# A helical minibinder against bacterial holo-[acyl-carrier-protein] synthase

The starting design was a 64-residue, three-helix minibinder set against a mostly helical face of bacterial holo-[acyl-carrier-protein] synthase.

Target sequence: MIVGLGIDVARVDRIEDYLNRFGDRFIARVCTESEQREAARYSHTKSKANHLAGRIAAKEAASKALGTGFSGGVSWKDFEIVRQAGGCPLLRATGVAAQKMSQRGVSNVVLSISHDGGIAAAVVVFEGE

Starting design: QKVFKEDDEGFNELFDYLQERFEKDPEFAAAARKKSGETDPGASLLRARFDLMYEIFDAQKAAQ

The binder's first helix faced target Arg25 and Arg29. Its third helix lay along target Tyr18, Phe22 and Phe26, flanked by Arg14 and Arg21, and the loop before that helix reached target Glu60 and Lys64. All structures and outcomes here were computed, not measured. Each variant was made from, and compared with, the best design so far, called the baseline.

## 1. Position 16

Changing binder aspartate 16 to histidine made predicted binding drop sharply. The aspartate had formed a salt bridge with target Arg29, which a mostly neutral histidine could not be expected to replace. The variant had no reliable pose, so blaming the lost charge pair was an inference. The baseline stayed.

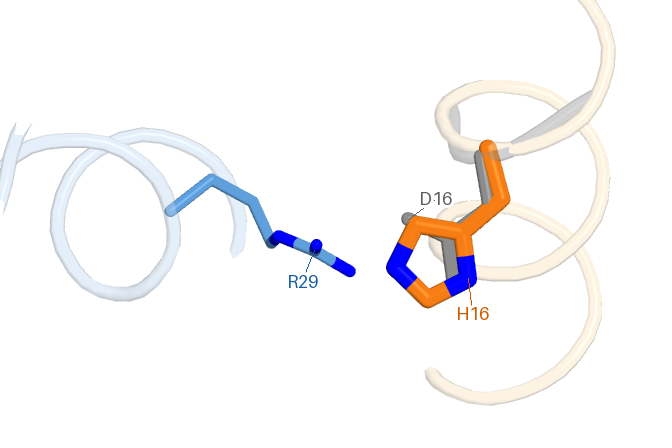
Aspartate 16 to histidine near target Arg29, laid onto the earlier pose, with the old side chain gray, the new one orange and target residues blue. These views use one predicted model apiece and draw its polar contacts as dashes; the discussion ignores those that don't recur across predictions.

## 2. Positions 15 and 57

With phenylalanine 15 to methionine and phenylalanine 57 to isoleucine, the binder was expected to bind far less avidly. The first ring had rested against target Arg29, the second against target Phe22. Flat aromatic faces suit both partners, but the variant could not be placed with confidence and neither edit could be singled out. Both were dropped.

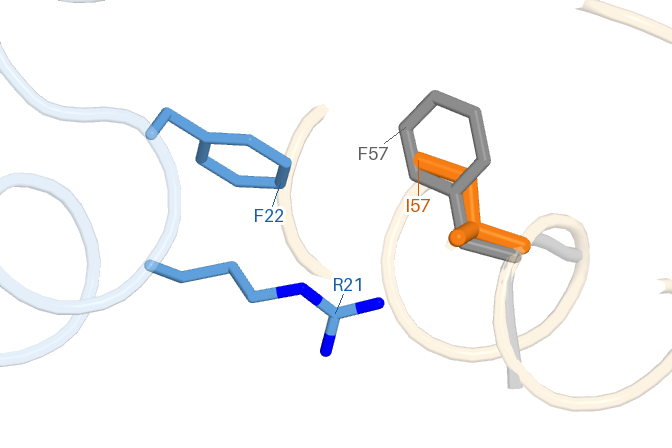
Phenylalanine 57 to isoleucine, with target Arg21 and Phe22.

## 3. Positions 8, 40 and 47

Together, aspartate 8 to leucine, aspartate 40 to leucine and arginine 47 to threonine gave reason to expect weaker binding. The leucines traded salt bridges with target Arg25 and Lys64 for nonpolar contact with target Arg25 and Val9. Binder Arg47 had paired with target Asp8 and reached Val9, Ala10 and Arg14; threonine kept only a backbone hydrogen bond to target Tyr18. New contacts elsewhere apparently did not repay these losses, and the set was discarded.

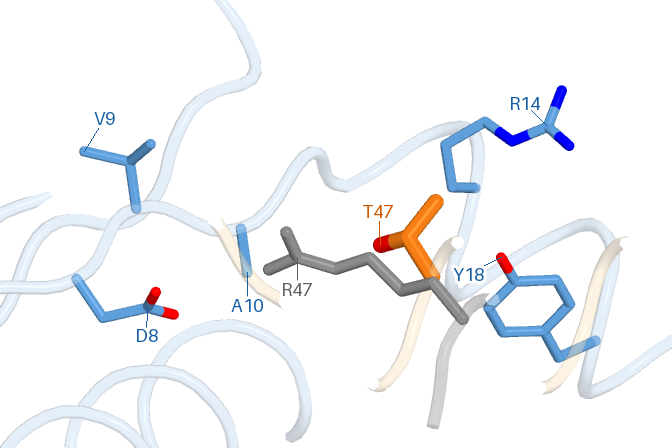
Arginine 47 to threonine, with target Asp8, Val9, Ala10, Arg14 and Tyr18.

## 4. Position 40

After the edit of aspartate 40 to glycine, the modelled complex formed less readily. The aspartate had paired with target Lys64 while sitting uncomfortably near target Asp8. Glycine removed both interactions and may have loosened the loop, but without a trustworthy pose the cause remained open. Aspartate stayed.

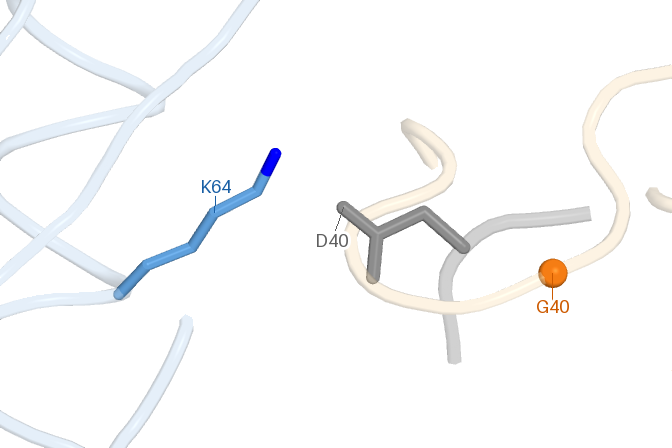
Aspartate 40 to glycine, with target Lys64.

## 5. Positions 46 and 54

Leucine 46 to tyrosine with lysine replacing tyrosine 54 gave a better predicted binder. The leucine had touched target Val30 and Trp76. The new tyrosine kept Trp76 and reached Ile56 and Glu60, while binder Phe50 took over Val30. Binder Lys54 lost the old ring's contact with target Tyr18 and its hydrogen bond to the Asp17 backbone, but still lay along Arg21 and Phe22. Credit could not be divided, and both edits entered the baseline.

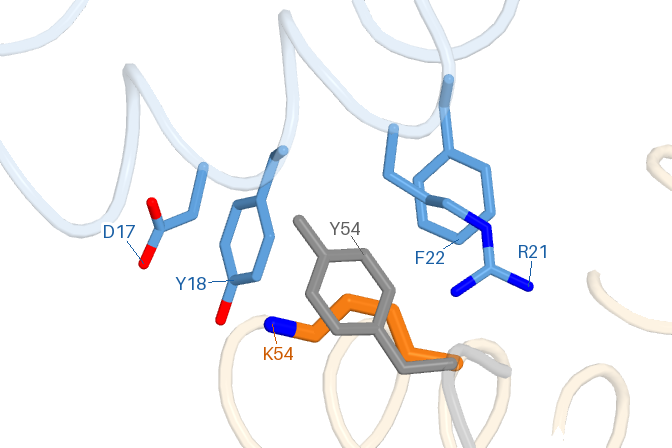
Tyrosine 54 to lysine, with target Asp17, Tyr18, Arg21 and Phe22.

## 6. Position 43

When alanine 43 to serine was tried, predicted binding rose. Alanine had only grazed target Glu60 and Lys64, whereas the serine hydroxyl hydrogen-bonded to Glu60. The backbone of binder Gly42 also bonded to target Ser63, although binder Asp40 lost its salt bridge. A small polar group seemed to suit this charged patch, and serine was carried forward.

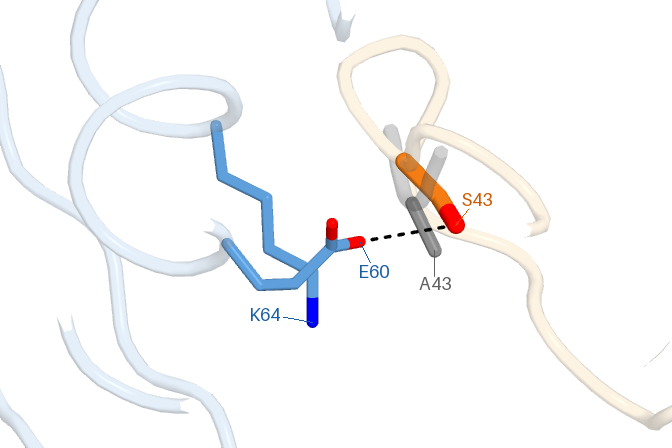
Alanine 43 to serine, with target Glu60 and Lys64.

## 7. Positions 11, 23 and 42

A binder carrying phenylalanine 11 to tryptophan, glutamate 23 to histidine and glycine 42 to tyrosine was predicted to bind less avidly. Tryptophan kept target Phe22, Arg25 and Arg29 and added Phe26, but histidine let go of target Ser71 and Gly72. Tyrosine exchanged the glycine's backbone hydrogen bonds to target Ser63 and Gly69 for contact with Gly67 and Thr68, and binder Ser43 lost its bond to target Glu60. The polar losses may have outweighed the added packing. None of the edits was kept.

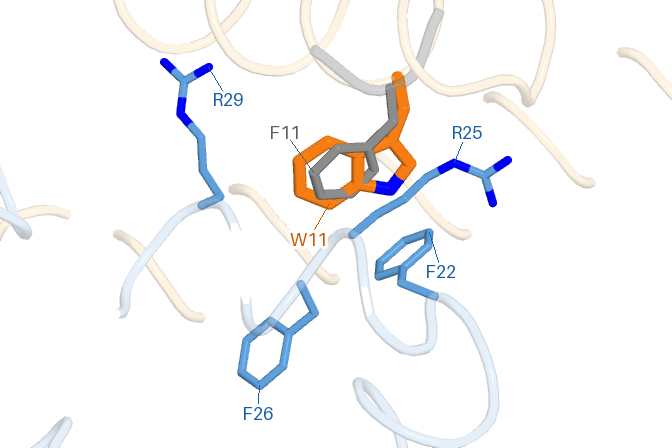
Phenylalanine 11 to tryptophan, with target Phe22, Arg25, Phe26 and Arg29.

## 8. Positions 47 and 50

Arginine 47 to tyrosine and phenylalanine 50 to isoleucine were expected to leave binding neither stronger nor weaker. Tyrosine gave up the salt bridge with target Asp8 and the bond to the Val9 backbone, but ended the like-charge encounter with target Arg14 and settled against Arg14, Ile15 and Tyr18. Isoleucine held target Tyr18 and Phe22 while losing Phe26 and Val30. Gains and losses seemed to cancel, and the baseline stood.

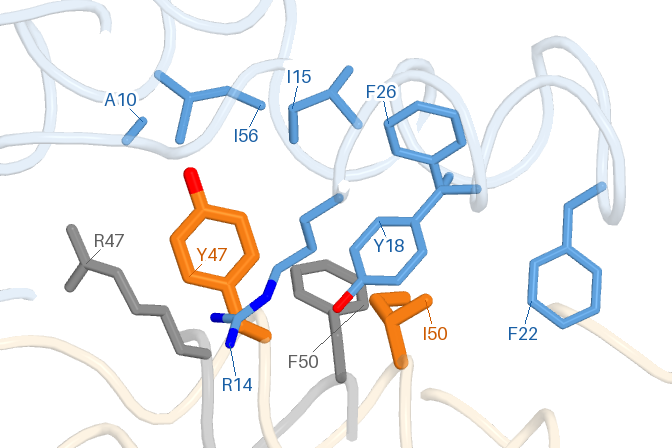
Arginine 47 to tyrosine and phenylalanine 50 to isoleucine, with target residues including Arg14, Ile15, Tyr18, Phe22 and Phe26.

## 9. Position 46

Upon the change of tyrosine 46 to serine, the modelled complex formed far less readily. The ring had filled the space among target Tyr18, Ile56, Glu60 and Trp76. Serine still touched Trp76 and hydrogen-bonded to Glu60, but binder Ser44 lost its own side-chain bond to that glutamate. The pocket probably needed nonpolar bulk, and serine was rejected.

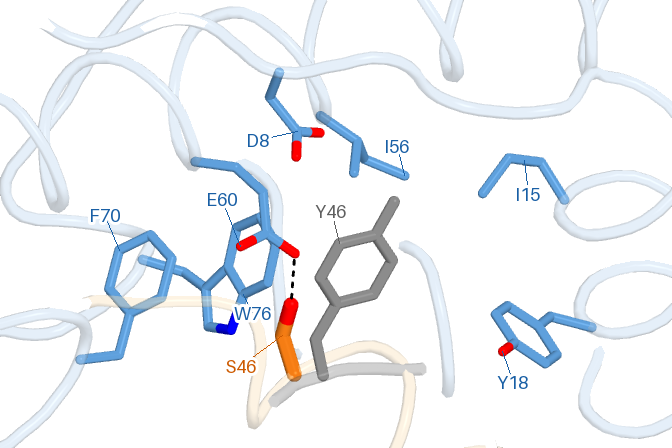
Tyrosine 46 to serine, with target residues including Tyr18, Ile56, Glu60 and Trp76.

## 10. Positions 46, 47 and 50

Tyrosine 46 to leucine, arginine 47 to tyrosine and phenylalanine 50 to isoleucine made a better binder in the prediction. Leucine nestled against target Phe26, Val30 and Trp76, binder Tyr47 again covered target Arg14, Ile15 and Tyr18, and isoleucine now reached target Phe26 as well as Tyr18 and Phe22.

Only position 46 differed from variant 8, so leucine made the difference in this setting. It plausibly covered the surface that the smaller residue at 50 had vacated. All three edits joined the baseline.

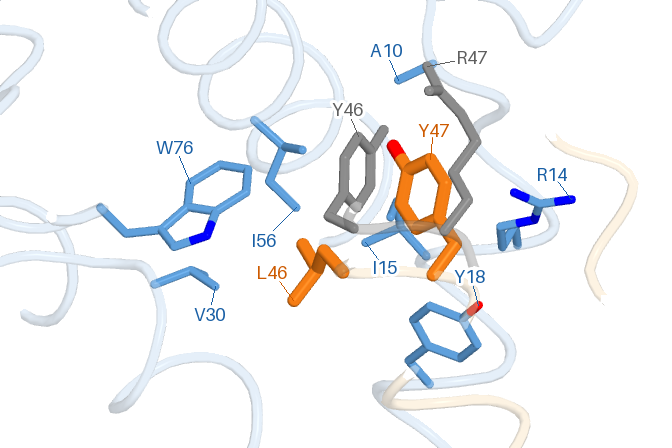
Arginine 47 to tyrosine and tyrosine 46 to leucine, with target residues including Arg14, Ile15, Tyr18, Val30 and Trp76.

## 11. Position 15

With phenylalanine 15 to valine, computed binding fell steeply. Valine still touched target Arg29, but binder Phe11 and Leu46 both lost target Phe26, and binder Glu6 lost its contact with target Phe22. The ring may therefore have braced neighbouring interface residues, something a short, branched side chain would do poorly. Phenylalanine remained.

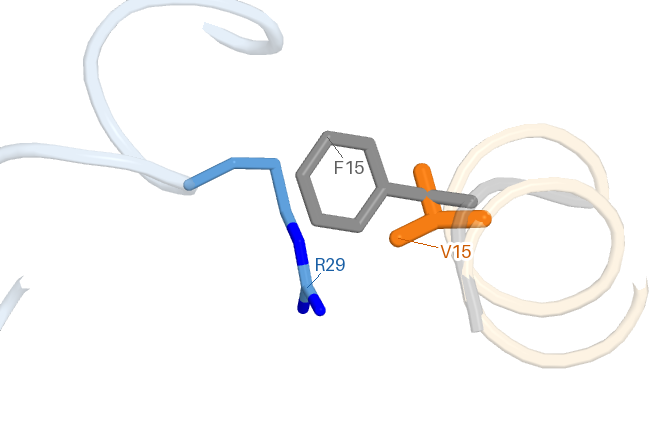
Phenylalanine 15 to valine, with target Arg29.

## 12. Position 33

The binder with arginine 33 to lysine was expected to bind about as avidly as the baseline. Neither side chain, on the second helix, made lasting contact with the target, and the charge was conserved. The edit was not adopted.

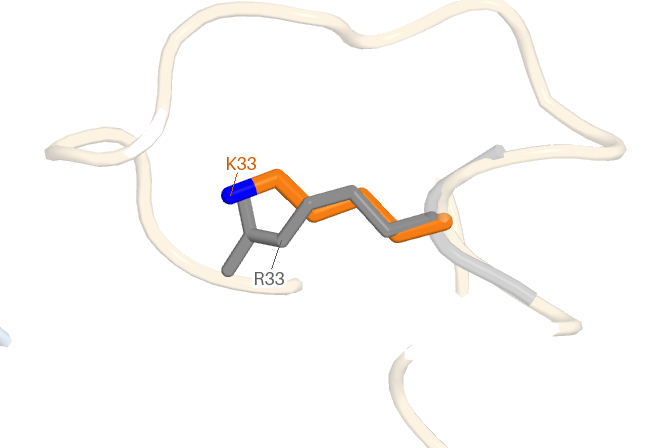
Arginine 33 to lysine, with no target residue near enough to draw.

## 13. Positions 15 and 49

Phenylalanine 15 to tyrosine with arginine 49 to lysine gave grounds to expect much weaker binding. Binder Phe15 had lain against target Arg29, while binder Arg49 had no consistent target partner. No dependable pose emerged. Earlier results cast suspicion on the added hydroxyl at 15, but a structural role for Arg49 could not be excluded. Both edits were dropped.

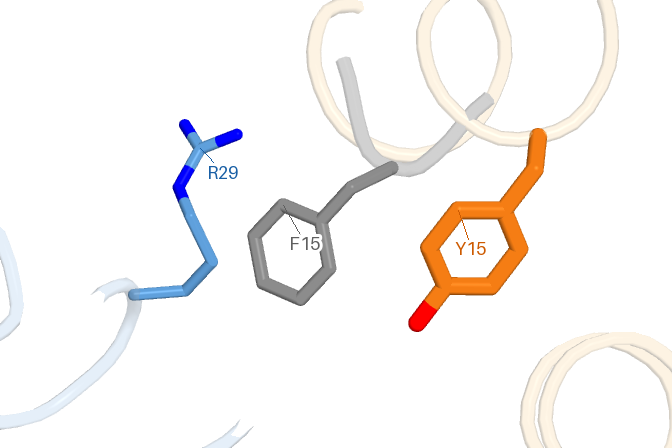
Phenylalanine 15 to tyrosine, laid onto the earlier pose, with target Arg29.

## 14. Positions 40, 44 and 57

After aspartate 40 to alanine, serine 44 to aspartate and phenylalanine 57 to arginine, the predicted complex formed much less readily. Alanine lost the salt bridge to target Lys64. Serine had hydrogen-bonded to target Glu60 through both backbone and side chain, and aspartate put a negative charge beside that glutamate instead. Arginine abandoned target Phe22 and only brushed Arg21. Any of these could have hurt, and the baseline was retained.

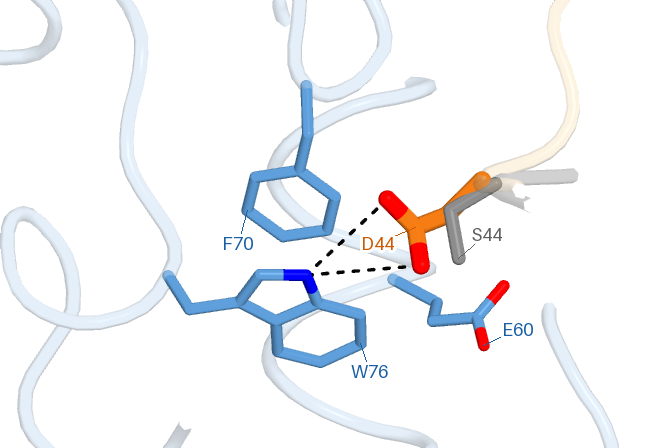
Serine 44 to aspartate, with target Glu60, Phe70 and Trp76.

## 15. Position 46

Leucine 46 to phenylalanine brought essentially no change in predicted binding. The ring kept target Phe26, Val30 and Trp76 and added Ile56. Binder Asp51 gained a salt bridge with target Arg14, while binder Ile50 lost target Phe26. The pocket appeared to accept either hydrophobic side chain, and leucine stayed.

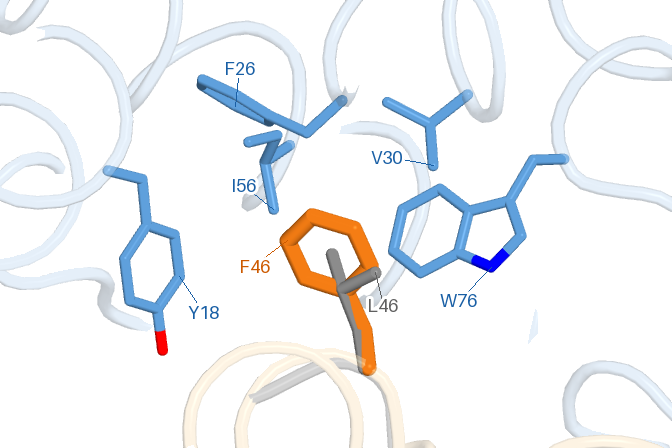
Leucine 46 to phenylalanine, with target Tyr18, Phe26, Val30, Ile56 and Trp76.

## 16. Position 58

Trying aspartate 58 to tyrosine sent modelled binding far down. The aspartate had made a salt bridge with target Arg21, and the variant found no convincing placement. Lost charge pairing, or the ring's bulk, was a plausible cause. Aspartate was retained.

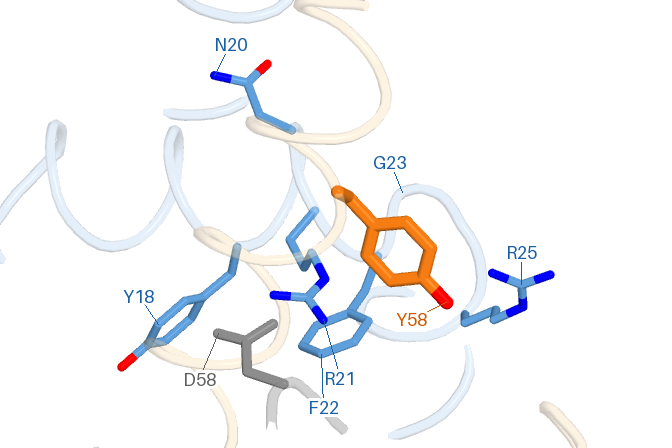
Aspartate 58 to tyrosine, laid onto the earlier pose, with target residues including Tyr18, Arg21, Phe22 and Arg25.

## 17. Positions 44 and 57

With serine 44 to tyrosine and phenylalanine 57 to glycine, the binder was predicted to bind much less avidly. Tyrosine lost the hydrogen bonds to target Glu60 and merely skimmed Glu60, Phe70 and Ser71. Glycine left target Phe22 and may also have weakened the third helix. As in variant 14, both positions changed together, so their costs could not be separated. Neither edit was kept.

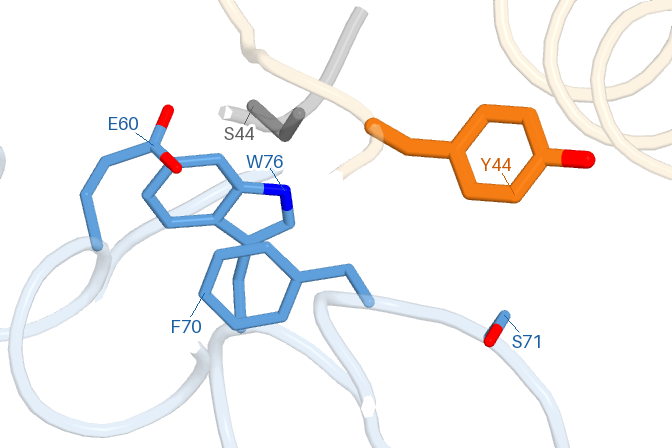
Serine 44 to tyrosine, with target Glu60, Phe70, Ser71 and Trp76.

## 18. Positions 43 and 47

Serine 43 to tyrosine and tyrosine 47 to lysine were expected to weaken binding greatly. In this baseline the serine hydrogen-bonded to target Lys64, and the tyrosine covered target Arg14, Ile15 and Tyr18. The variant's pose was too uncertain to read. Crowding in the loop and lost ring packing were both possible causes, and the pair was discarded.

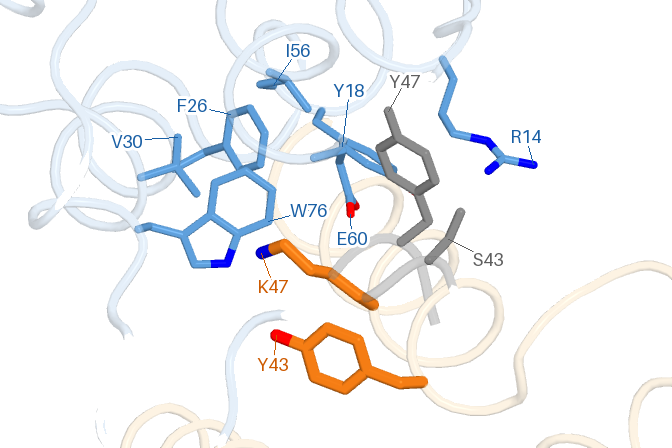
Tyrosine 47 to lysine and serine 43 to tyrosine, laid onto the earlier pose, with target residues including Arg14, Tyr18, Glu60 and Trp76.

## 19. Positions 11, 36 and 50

Upon phenylalanine 11 to isoleucine, serine 36 to threonine and isoleucine 50 to valine, the computed complex formed less readily. Binder Ile11 kept target Phe22 and Arg25 but lost Phe26, and threonine lost the backbone hydrogen bond to target Arg14. Valine kept the same aromatic partners, though neighbouring binder Tyr47 lost target Ile15. Small losses probably accumulated, and the baseline was unchanged.

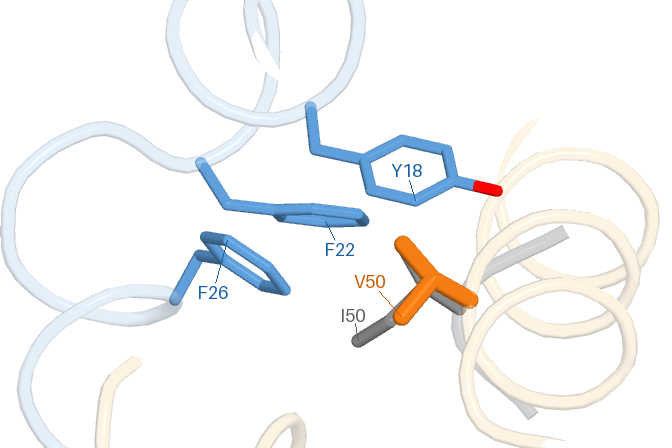
Isoleucine 50 to valine, with target Tyr18, Phe22 and Phe26.

## The best design

Variant 10 was the best overall, with a confidently modelled interface and far better predicted binding than the start.

Final design: QKVFKEDDEGFNELFDYLQERFEKDPEFAAAARKKSGETDPGSSLLYARIDLMKEIFDAQKAAQ

Its net edits were alanine 43 to serine, arginine 47 to tyrosine, phenylalanine 50 to isoleucine and tyrosine 54 to lysine. In this complex, binder Lys54 also formed a salt bridge with target Asp17.

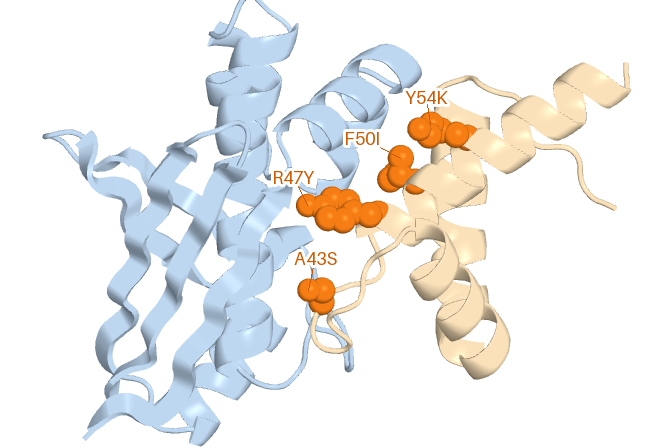
The whole final complex, with the target pale blue, the binder pale orange and side chains that differ from the start as orange spheres.

## What the target wants

The predictions favored a nonpolar centre. Binder position 46 needed a sizeable hydrophobe against target Val30 and Trp76, with leucine or phenylalanine preferred beside Tyr47 and Ile50. Those neighbours covered target Ile15, Tyr18, Phe22 and Phe26, and improved the design only as part of that combination. Phenylalanine was favored at binder position 15, against target Arg29. Binder Phe11 and Phe57 also looked worth keeping on target Phe22, although neither was edited alone.

Around that centre, the predictions favored aspartates at binder positions 16, 58 and 40, facing target Arg29, Arg21 and Lys64, and small hydrogen-bonding serines at 43 and 44 beside target Lys64 and Glu60. They argued against removing those acids, shrinking position 15 or 46 and, on evidence from combined edits only, crowding the loop with aromatic rings or placing a negative charge next to target Glu60.